How does an antibody grip a surface that mixes small hydrophobic patches with polar side chains and exposed backbone? This site on the monooxygenase ycnE spreads all three across helices, loops and strands, so a binder must cover nonpolar groups while finding partners for the polar groups it buries. All structures and binding effects here are inferred by computation, not observed.

The target: MKVYLTAILKAVPAHREEVLALLLEMVEASRKEEVCIQYDLHQVNSDENQFIFYEIWEDQAGLDAHNQQPYIVAFGKVAGEKLQETPQIIAMNKIA

The starting antibody Fv: VH: EVQLVQSGAEVKKPGESLKISCKGSGYSLTPYSFGWVRQMPGKGLEWMGLIFLTDSDTEYSPSFQGQVTISADKSITTAYLQWSSLKASDTAMYYCARIDIFFFFRPDSWGQGTLVTVSS VL: DIVMTQTPLSSPVTLGQPASISCRSSQSYLDKDGKYRLSWLQQRPGQPPRLLIYEASKRFSGVPDRFSGSGAGTDFTLKISRVEAEDVGVYYCMQSKGDQYTFGGGTKVEIK

Backbone model:
């Protein structure tokens, strides 16, 4: 069963460009994962420090494999310094 | 969600070795590590350290550096806490915790605890 | 060396009445206002700890809204608006800096 999720991140303003660079590296690497169906990064128009991922994974095991990738774990280790607050991670059911 | 199941209670003598385990099961939306916490009888919580399953990177509390070994087996999603030579002062309840890396190392869920009793 | 000091050590309370627990850190870790890294745990008798509040004021999933957290910098408070029998236990504040944690000494909440 596919996993659909949205992740919302708010970068510390002083670190916004560094965060964006890390997120873009994550997009490139994540899209190469066989289990990744979609991995899109957006910047919020009204707040340049806010970034939103829309993600689709083949199944929960695929998402688990993604969360074990070195580049995901490495981002997690620095998130506390680079983000204003903890991310919002929203699991969704596709309706249409 | 991840459930944490720890190995059973242990009764040991000073000088003996011991390795206890914490197995994670279920699924998570975010990456996590395994943390270990000691609670001596009638006392509060003490941070011992954590391990990242991806690379076995281990961070110890200064108070526990060199006193215990934290290790993991990624293939079965299991973390371990190990003593090479137990002391009576190691008598305590030991908890593992799921530490959500994306939520700034938040201890989201906890194992049931493993009671270790070390006495002559 | 961060020391987390909780007061009171014991808080006997009448059912249905509020309880308030304070946690003071010897230093602030965080560049914003200290809110990002402060959590509150509940440990009911004979049970493992349970996360109640993270980021100083955010309730963890499944935590009743009678629990609320506040504070910034070095001073933090956990409030229970109306204490229920199931709220008996020891409450710990906890502060993390990266992958290192410091716990407060605990505050026992009990029914009088």

Numbering is sequential along each chain, not by an antibody scheme. Binder residues are labelled heavy or light; all others belong to the target. Each design modifies the incumbent, the best design so far.

We begin with isoleucine in place of heavy Thr54 and leucine in place of heavy Phe104. The CDR-H2 threonine hydrogen-bonds to Gln68 and touches Pro70 and Val73, while the CDR-H3 phenylalanine covers Ala79, Gly80, Glu85 and Thr86. With both applied, predicted binding is greatly reduced. No reliable pose emerges, though losing a hydroxyl and a broad ring could cost both hydrogen bonding and packing.

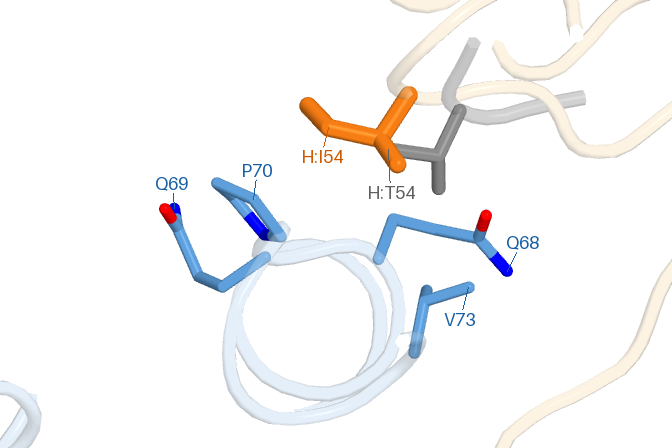
Isoleucine (orange) in place of heavy Thr54 (gray), with target Gln68, Pro70 and Val73 (blue). In every panel, a dashed line is a polar contact in that particular model; the text follows the consensus of the predictions, so the two can differ.

Next comes alanine in place of heavy Pro31, which rests against Asn67 and Ile72, with tryptophan in place of heavy Phe105, which grazes Gly76 and Lys77. Applied to the incumbent, the pair is predicted to strongly disfavor binding. Alanine meets Val73 instead, tryptophan finds no lasting partner, and heavy Ser28 loses its hydrogen bond to Gln60. Proline's rigid ring may help shape CDR-H1.

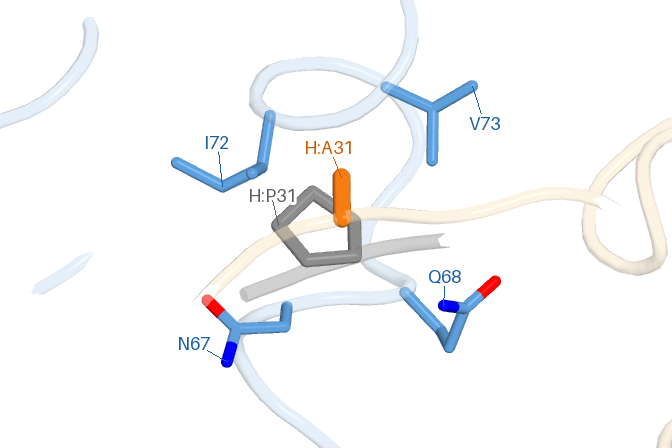
Alanine in place of heavy Pro31, with target Asn67, Ile72 and Val73.

Now take leucine in place of heavy Ile101 and serine in place of light Arg37. The isoleucine lies against Gly76, and the CDR-L1 arginine hydrogen-bonds to the Gly80 backbone. This design is expected to bind more avidly than the incumbent, so both substitutions carry forward. Leucine reaches Val73 as well as Gly76. Serine makes no steady contact, but light Lys32 gains a bond to the Leu83 backbone. Leucine's branching may fit the helix better, or removing arginine may let CDR-L1 resettle.

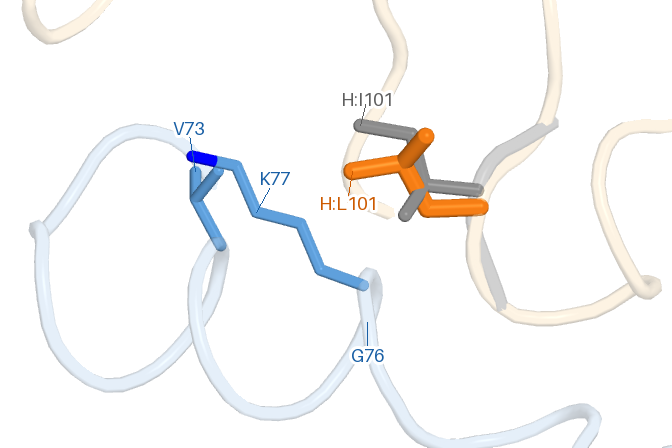
Leucine in place of heavy Ile101, with target Val73, Gly76 and Lys77.

Light Lys32 now bonds to the backbones of Gly80 and Leu83 and touches Gln84. Serine takes its place, alongside phenylalanine in place of light Asp99, a CDR-L3 residue with no regular partner. Swapped into the incumbent, these changes impair modelled binding. Phenylalanine meets Lys77, but serine loses touch with the target, perhaps because it lacks lysine's reach.

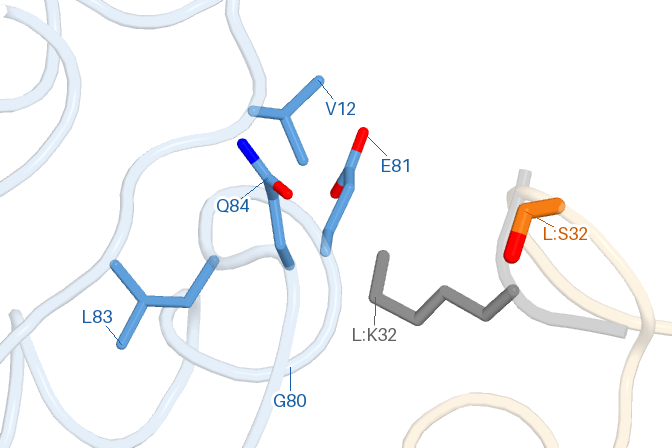
Serine in place of light Lys32, with target Gly80, Leu83 and Gln84.

Another design puts phenylalanine in place of heavy Pro31, beside Asn67 and Ile72, and glutamate in place of heavy Asp55, which forms a salt bridge with Lys77. Per the model, this probably lowers affinity sharply. The complex cannot be placed with confidence. Glutamate preserves the charge, making the bulky ring the likelier culprit, though neither is tested alone.

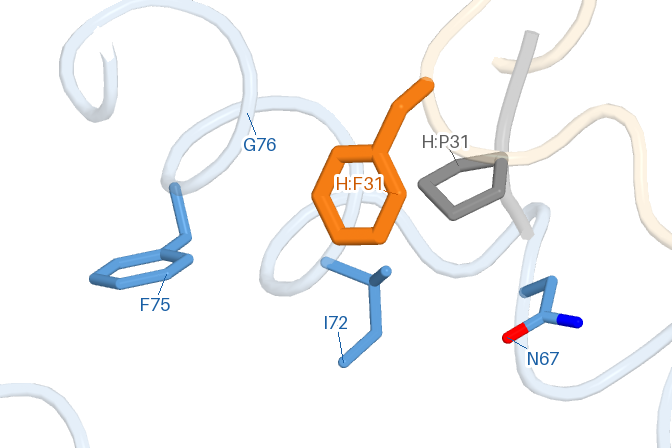
Phenylalanine in place of heavy Pro31, with target Asn67, Ile72 and Phe75.

Glycine in place of heavy Thr54 removes a side chain that sits against Gln68 and Pro70 and bonds to the former's backbone. It comes with phenylalanine in place of the unengaged light Asp99. With these applied, predicted binding is reduced. Glycine bonds to Gln68 through its own backbone and phenylalanine again meets Lys77, but light-chain packing against Glu85 and Thr86 slips. Both designs carrying this phenylalanine fall behind, which casts suspicion on it.

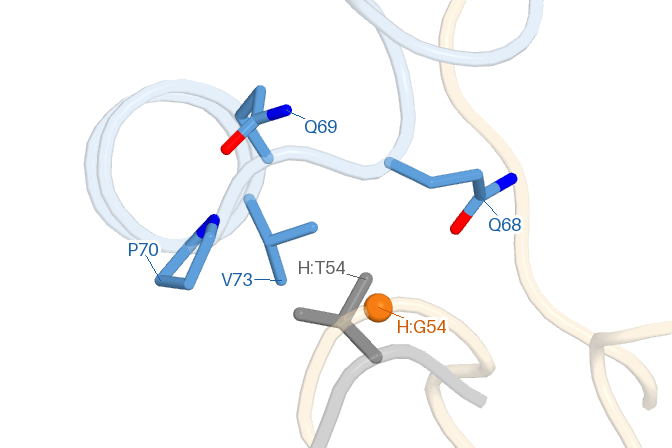
Glycine in place of heavy Thr54, with target Gln68, Pro70 and Val73.

In CDR-H3, consider histidine in place of heavy Leu101 and tryptophan in place of heavy Phe102. The leucine covers Val73 and Gly76; the phenylalanine touches Phe75, Gly76 and Pro87. Applied to the incumbent, the pair heavily disfavors computed binding. There is no trustworthy pose to inspect, but such a close approach to a helical glycine may tolerate little added polarity or bulk.

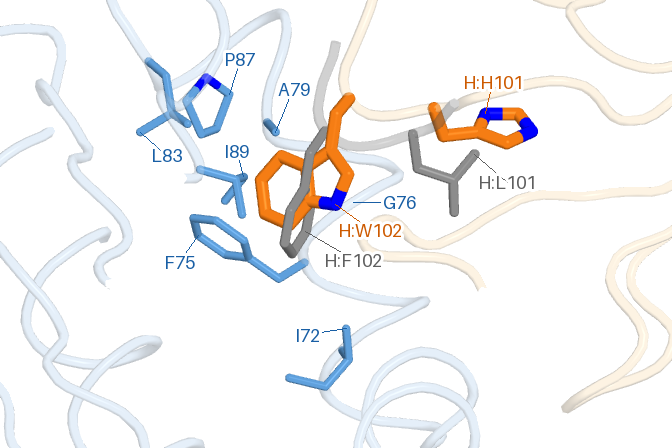
Histidine and tryptophan in place of heavy Leu101 and heavy Phe102, with target Phe75, Gly76 and Pro87.

Tryptophan in place of heavy Leu101 revisits the Val73 and Gly76 patch, joined by glutamine in place of light Glu55, a CDR-L2 residue hydrogen-bonded to Thr86. This binder is expected to bind far less avidly than the incumbent. Both new residues keep those partners, yet heavy Phe104 and light Tyr36 lose Glu85, and light Lys32 loses its Gly80 bond. The large indole may displace neighboring loops.

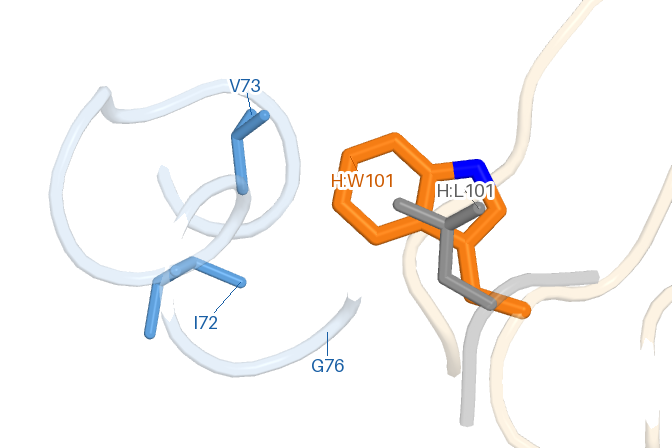
Tryptophan in place of heavy Leu101, with target Ile72, Val73 and Gly76.

Heavy Leu29 leans on Ile89 and bonds through its backbone to Asn67. Glutamine replaces it, with leucine in place of heavy Thr54, the partner of Gln68 and Pro70. Swapped in, these changes severely impair predicted binding. Glutamine keeps the backbone bond but shifts to Leu63, leucine retains only Pro70, and the heavy Asp55 salt bridge disappears. Trading away both a hydrophobic contact and a hydrogen bond plausibly explains the drop.

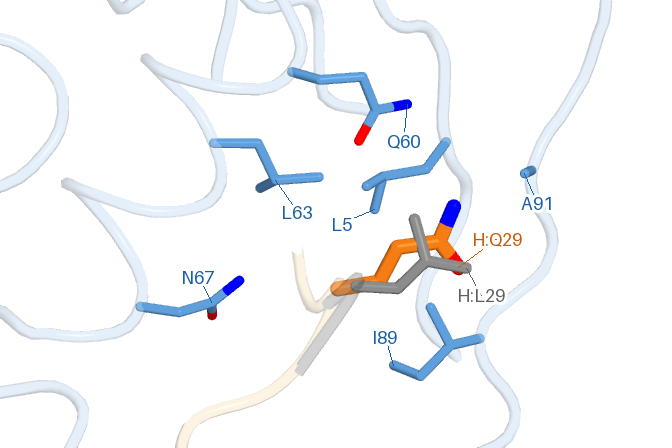
Glutamine in place of heavy Leu29, with target Leu63, Asn67 and Ile89.

Over in CDR-L1, arginine goes in place of light Asp31, which has no stable contact, and histidine in place of light Tyr36, which touches Glu85. Per the model, affinity probably falls steeply. Arginine only brushes Thr86, histidine is disengaged, and heavy-chain contacts with Gln60, Ala79 and Ile89 are lost. Reversing a charge may shift how the whole antibody sits.

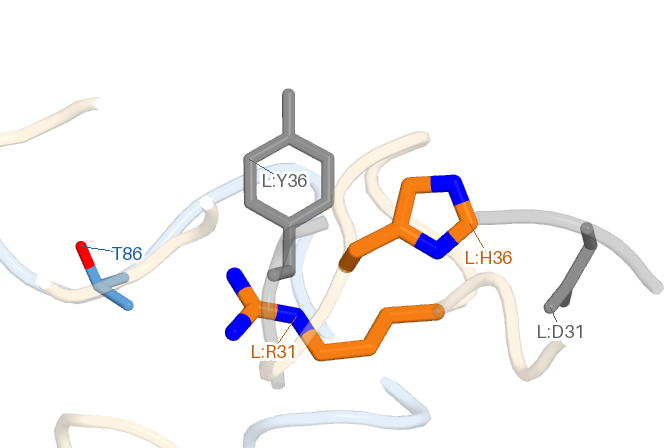
Arginine and histidine in place of light Asp31 and light Tyr36, with target Thr86 and the old binder overlaid on the new pose.

Histidine in place of light Tyr36, beside Glu85, returns with tyrosine in place of heavy Phe52, which lies across Val73 and Lys77. With these applied, predicted binding is roughly maintained, and the incumbent stays. Tyrosine preserves the ring's packing, histidine skims Gly80, and heavy Asp55 loses its salt bridge. Histidine thus seems tolerable, pointing toward arginine as the previous design's problem.

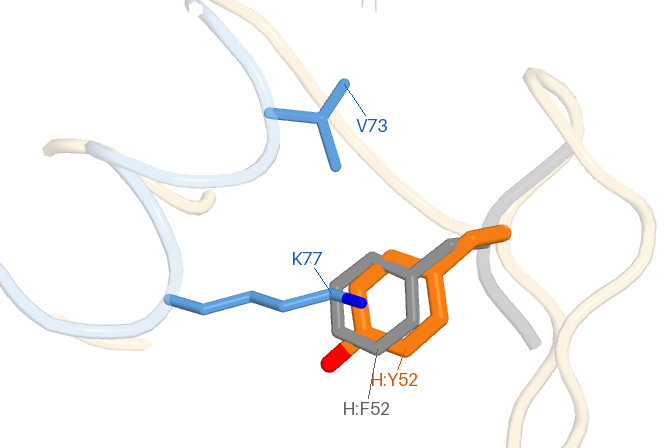
Tyrosine in place of heavy Phe52, with target Val73 and Lys77.

Alanine in place of heavy Phe103 removes a ring touching Thr86 and Ile89, while serine in place of light Lys32 shortens the partner of Gly80, Leu83 and Gln84. Applied to the incumbent, the pair disfavors modelled binding. Alanine scarcely reaches Thr86, and serine bonds to the Glu81 backbone. Light-chain packing at Glu85 and Thr86 also fades, so thinner coverage of this loop may be responsible.

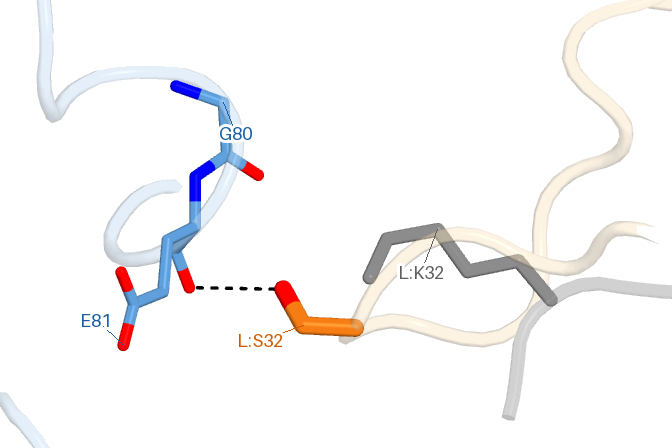
Serine in place of light Lys32, with target Gly80 and Glu81 and the old binder overlaid on the new pose.

Lysine in place of heavy Phe103 removes the same ring from Thr86 and Ile89, now with isoleucine in place of heavy Pro107, which has no steady target contact. This design is expected to bind more avidly and becomes the incumbent. Lysine only grazes Thr86 and Pro87, isoleucine stays unengaged, and some contacts elsewhere vanish, including light Lys32's bond to Gly80. The contacts do not explain the gain; altered CDR-H3 flexibility or solvation might.

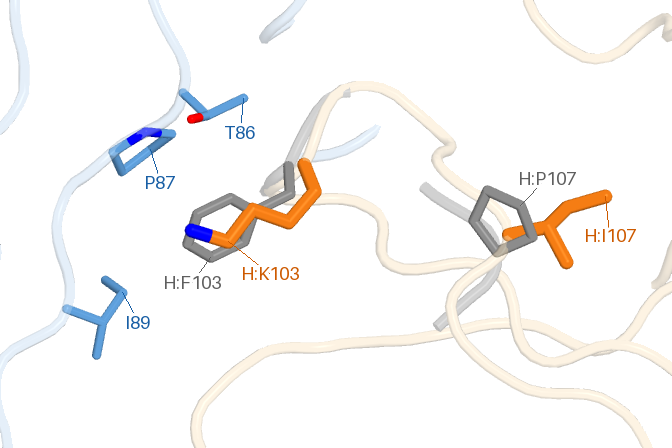
Lysine and isoleucine in place of heavy Phe103 and heavy Pro107, with target Thr86, Pro87 and Ile89.

From there, methionine goes in place of the noncontacting heavy Ile107, and serine in place of light Lys32, which now just brushes Val12 and Leu83. Swapped in, these changes greatly impair predicted binding. Methionine finds no partner, while serine bonds to the backbones of Gly80, Glu81 and Lys82. The added hydrogen bonds leave the decline unexplained.

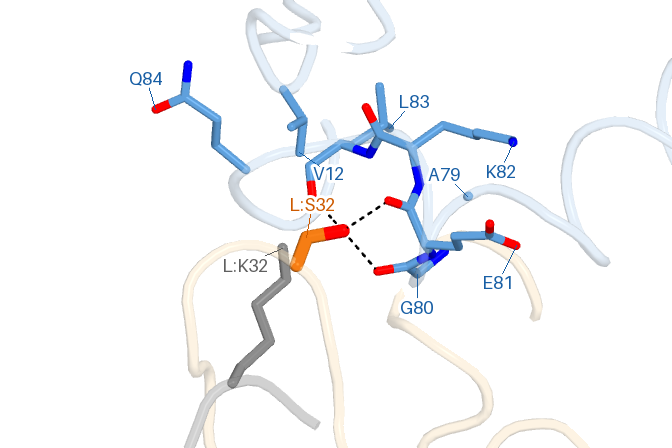
Serine in place of light Lys32, with target Gly80, Glu81 and Lys82 and the old binder overlaid on the new pose.

Back in CDR-H1, phenylalanine goes in place of heavy Tyr27, which touches Gln60 and Asp64, and aspartate in place of heavy Pro31, still against Asn67 and Ile72. Per the model, this probably lowers affinity a great deal. No dependable pose results, but a charge beside Ile72 and the loss of proline's constraint could both be costly.

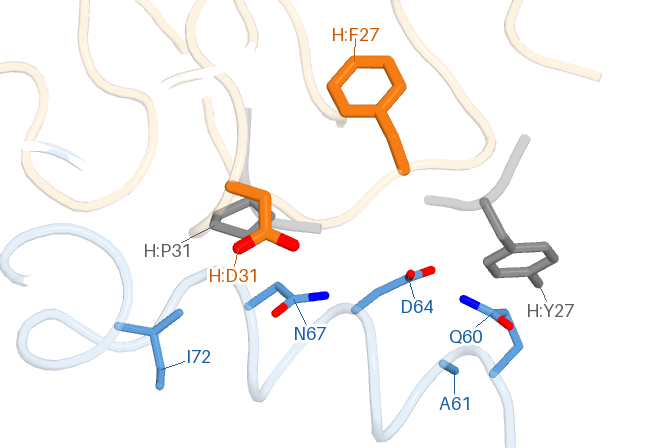
Phenylalanine and aspartate in place of heavy Tyr27 and heavy Pro31, overlaid on the earlier pose with target Gln60, Asp64, Asn67 and Ile72.

Glycine in place of heavy Thr54, beside Gln68 and Pro70, now pairs with asparagine in place of light Asp33, which lacks a consistent contact. With both applied, predicted binding is about maintained, and neither carries forward. Glycine again bonds to Gln68, and asparagine bonds to the Leu83 and Gln84 backbones. Glycine may be tolerated because a bond to Gln68 survives, or asparagine may offset its cost.

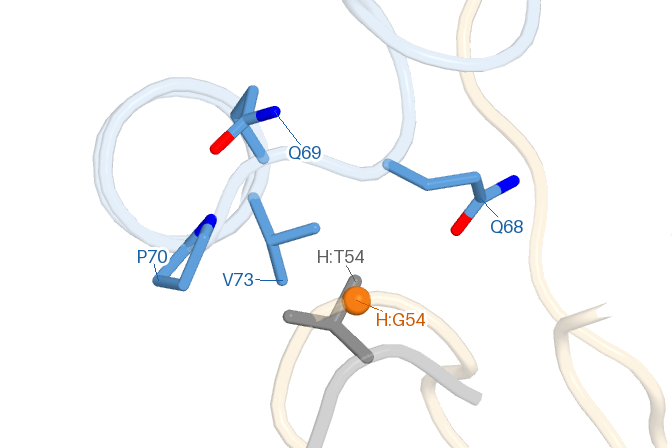
Glycine in place of heavy Thr54, with target Gln68, Gln69 and Pro70.

The best design overall carries heavy Leu101, heavy Lys103, heavy Ile107 and light Ser37, and is predicted to bind far better than the start.

Its sequence: VH: EVQLVQSGAEVKKPGESLKISCKGSGYSLTPYSFGWVRQMPGKGLEWMGLIFLTDSDTEYSPSFQGQVTISADKSITTAYLQWSSLKASDTAMYYCARIDLFKFFRIDSWGQGTLVTVSS VL: DIVMTQTPLSSPVTLGQPASISCRSSQSYLDKDGKYSLSWLQQRPGQPPRLLIYEASKRFSGVPDRFSGSGAGTDFTLKISRVEAEDVGVYYCMQSKGDQYTFGGGTKVEIK

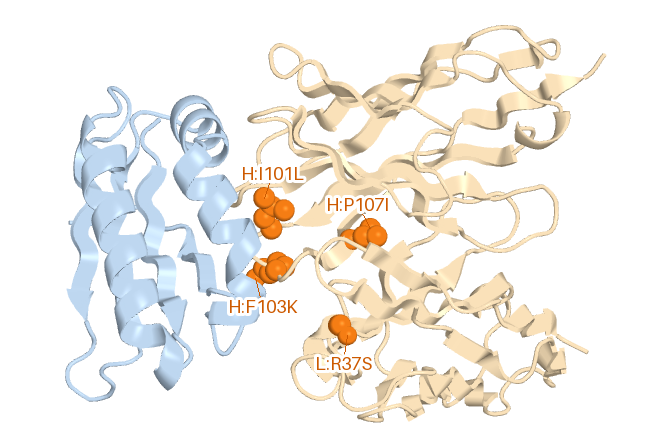
The final complex, with the target pale blue, the binder pale orange and the substituted side chains as orange spheres.

What does this target want? Substitutions came in pairs, so single-position lessons remain inferences. The predictions favor a hydrophobic center over the stretch from Ile72 to Thr86: leucine at heavy 101, phenylalanines at heavy 102 and 104, and phenylalanine or tyrosine at heavy 52. In CDR-H1, they favor keeping heavy Tyr27 by Gln60, heavy Leu29 against Ile89 and Ala91, and heavy Pro31 against Asn67 and Ile72.

Around that center, the favored model has a small residue at heavy 54 bonding to Gln68, heavy Asp57 pairing with Lys77, and light Tyr36 bonding to the Gln84 backbone. Heavy Lys103, heavy Ile107 and light Ser37 belong to the favored combination despite little direct contact.

The predictions argue against replacing heavy Pro31, placing larger hydrophobic residues at heavy 54 or aromatic rings at heavy 101, shortening light Lys32 to serine, and introducing arginine at light 31 or phenylalanine at light 99.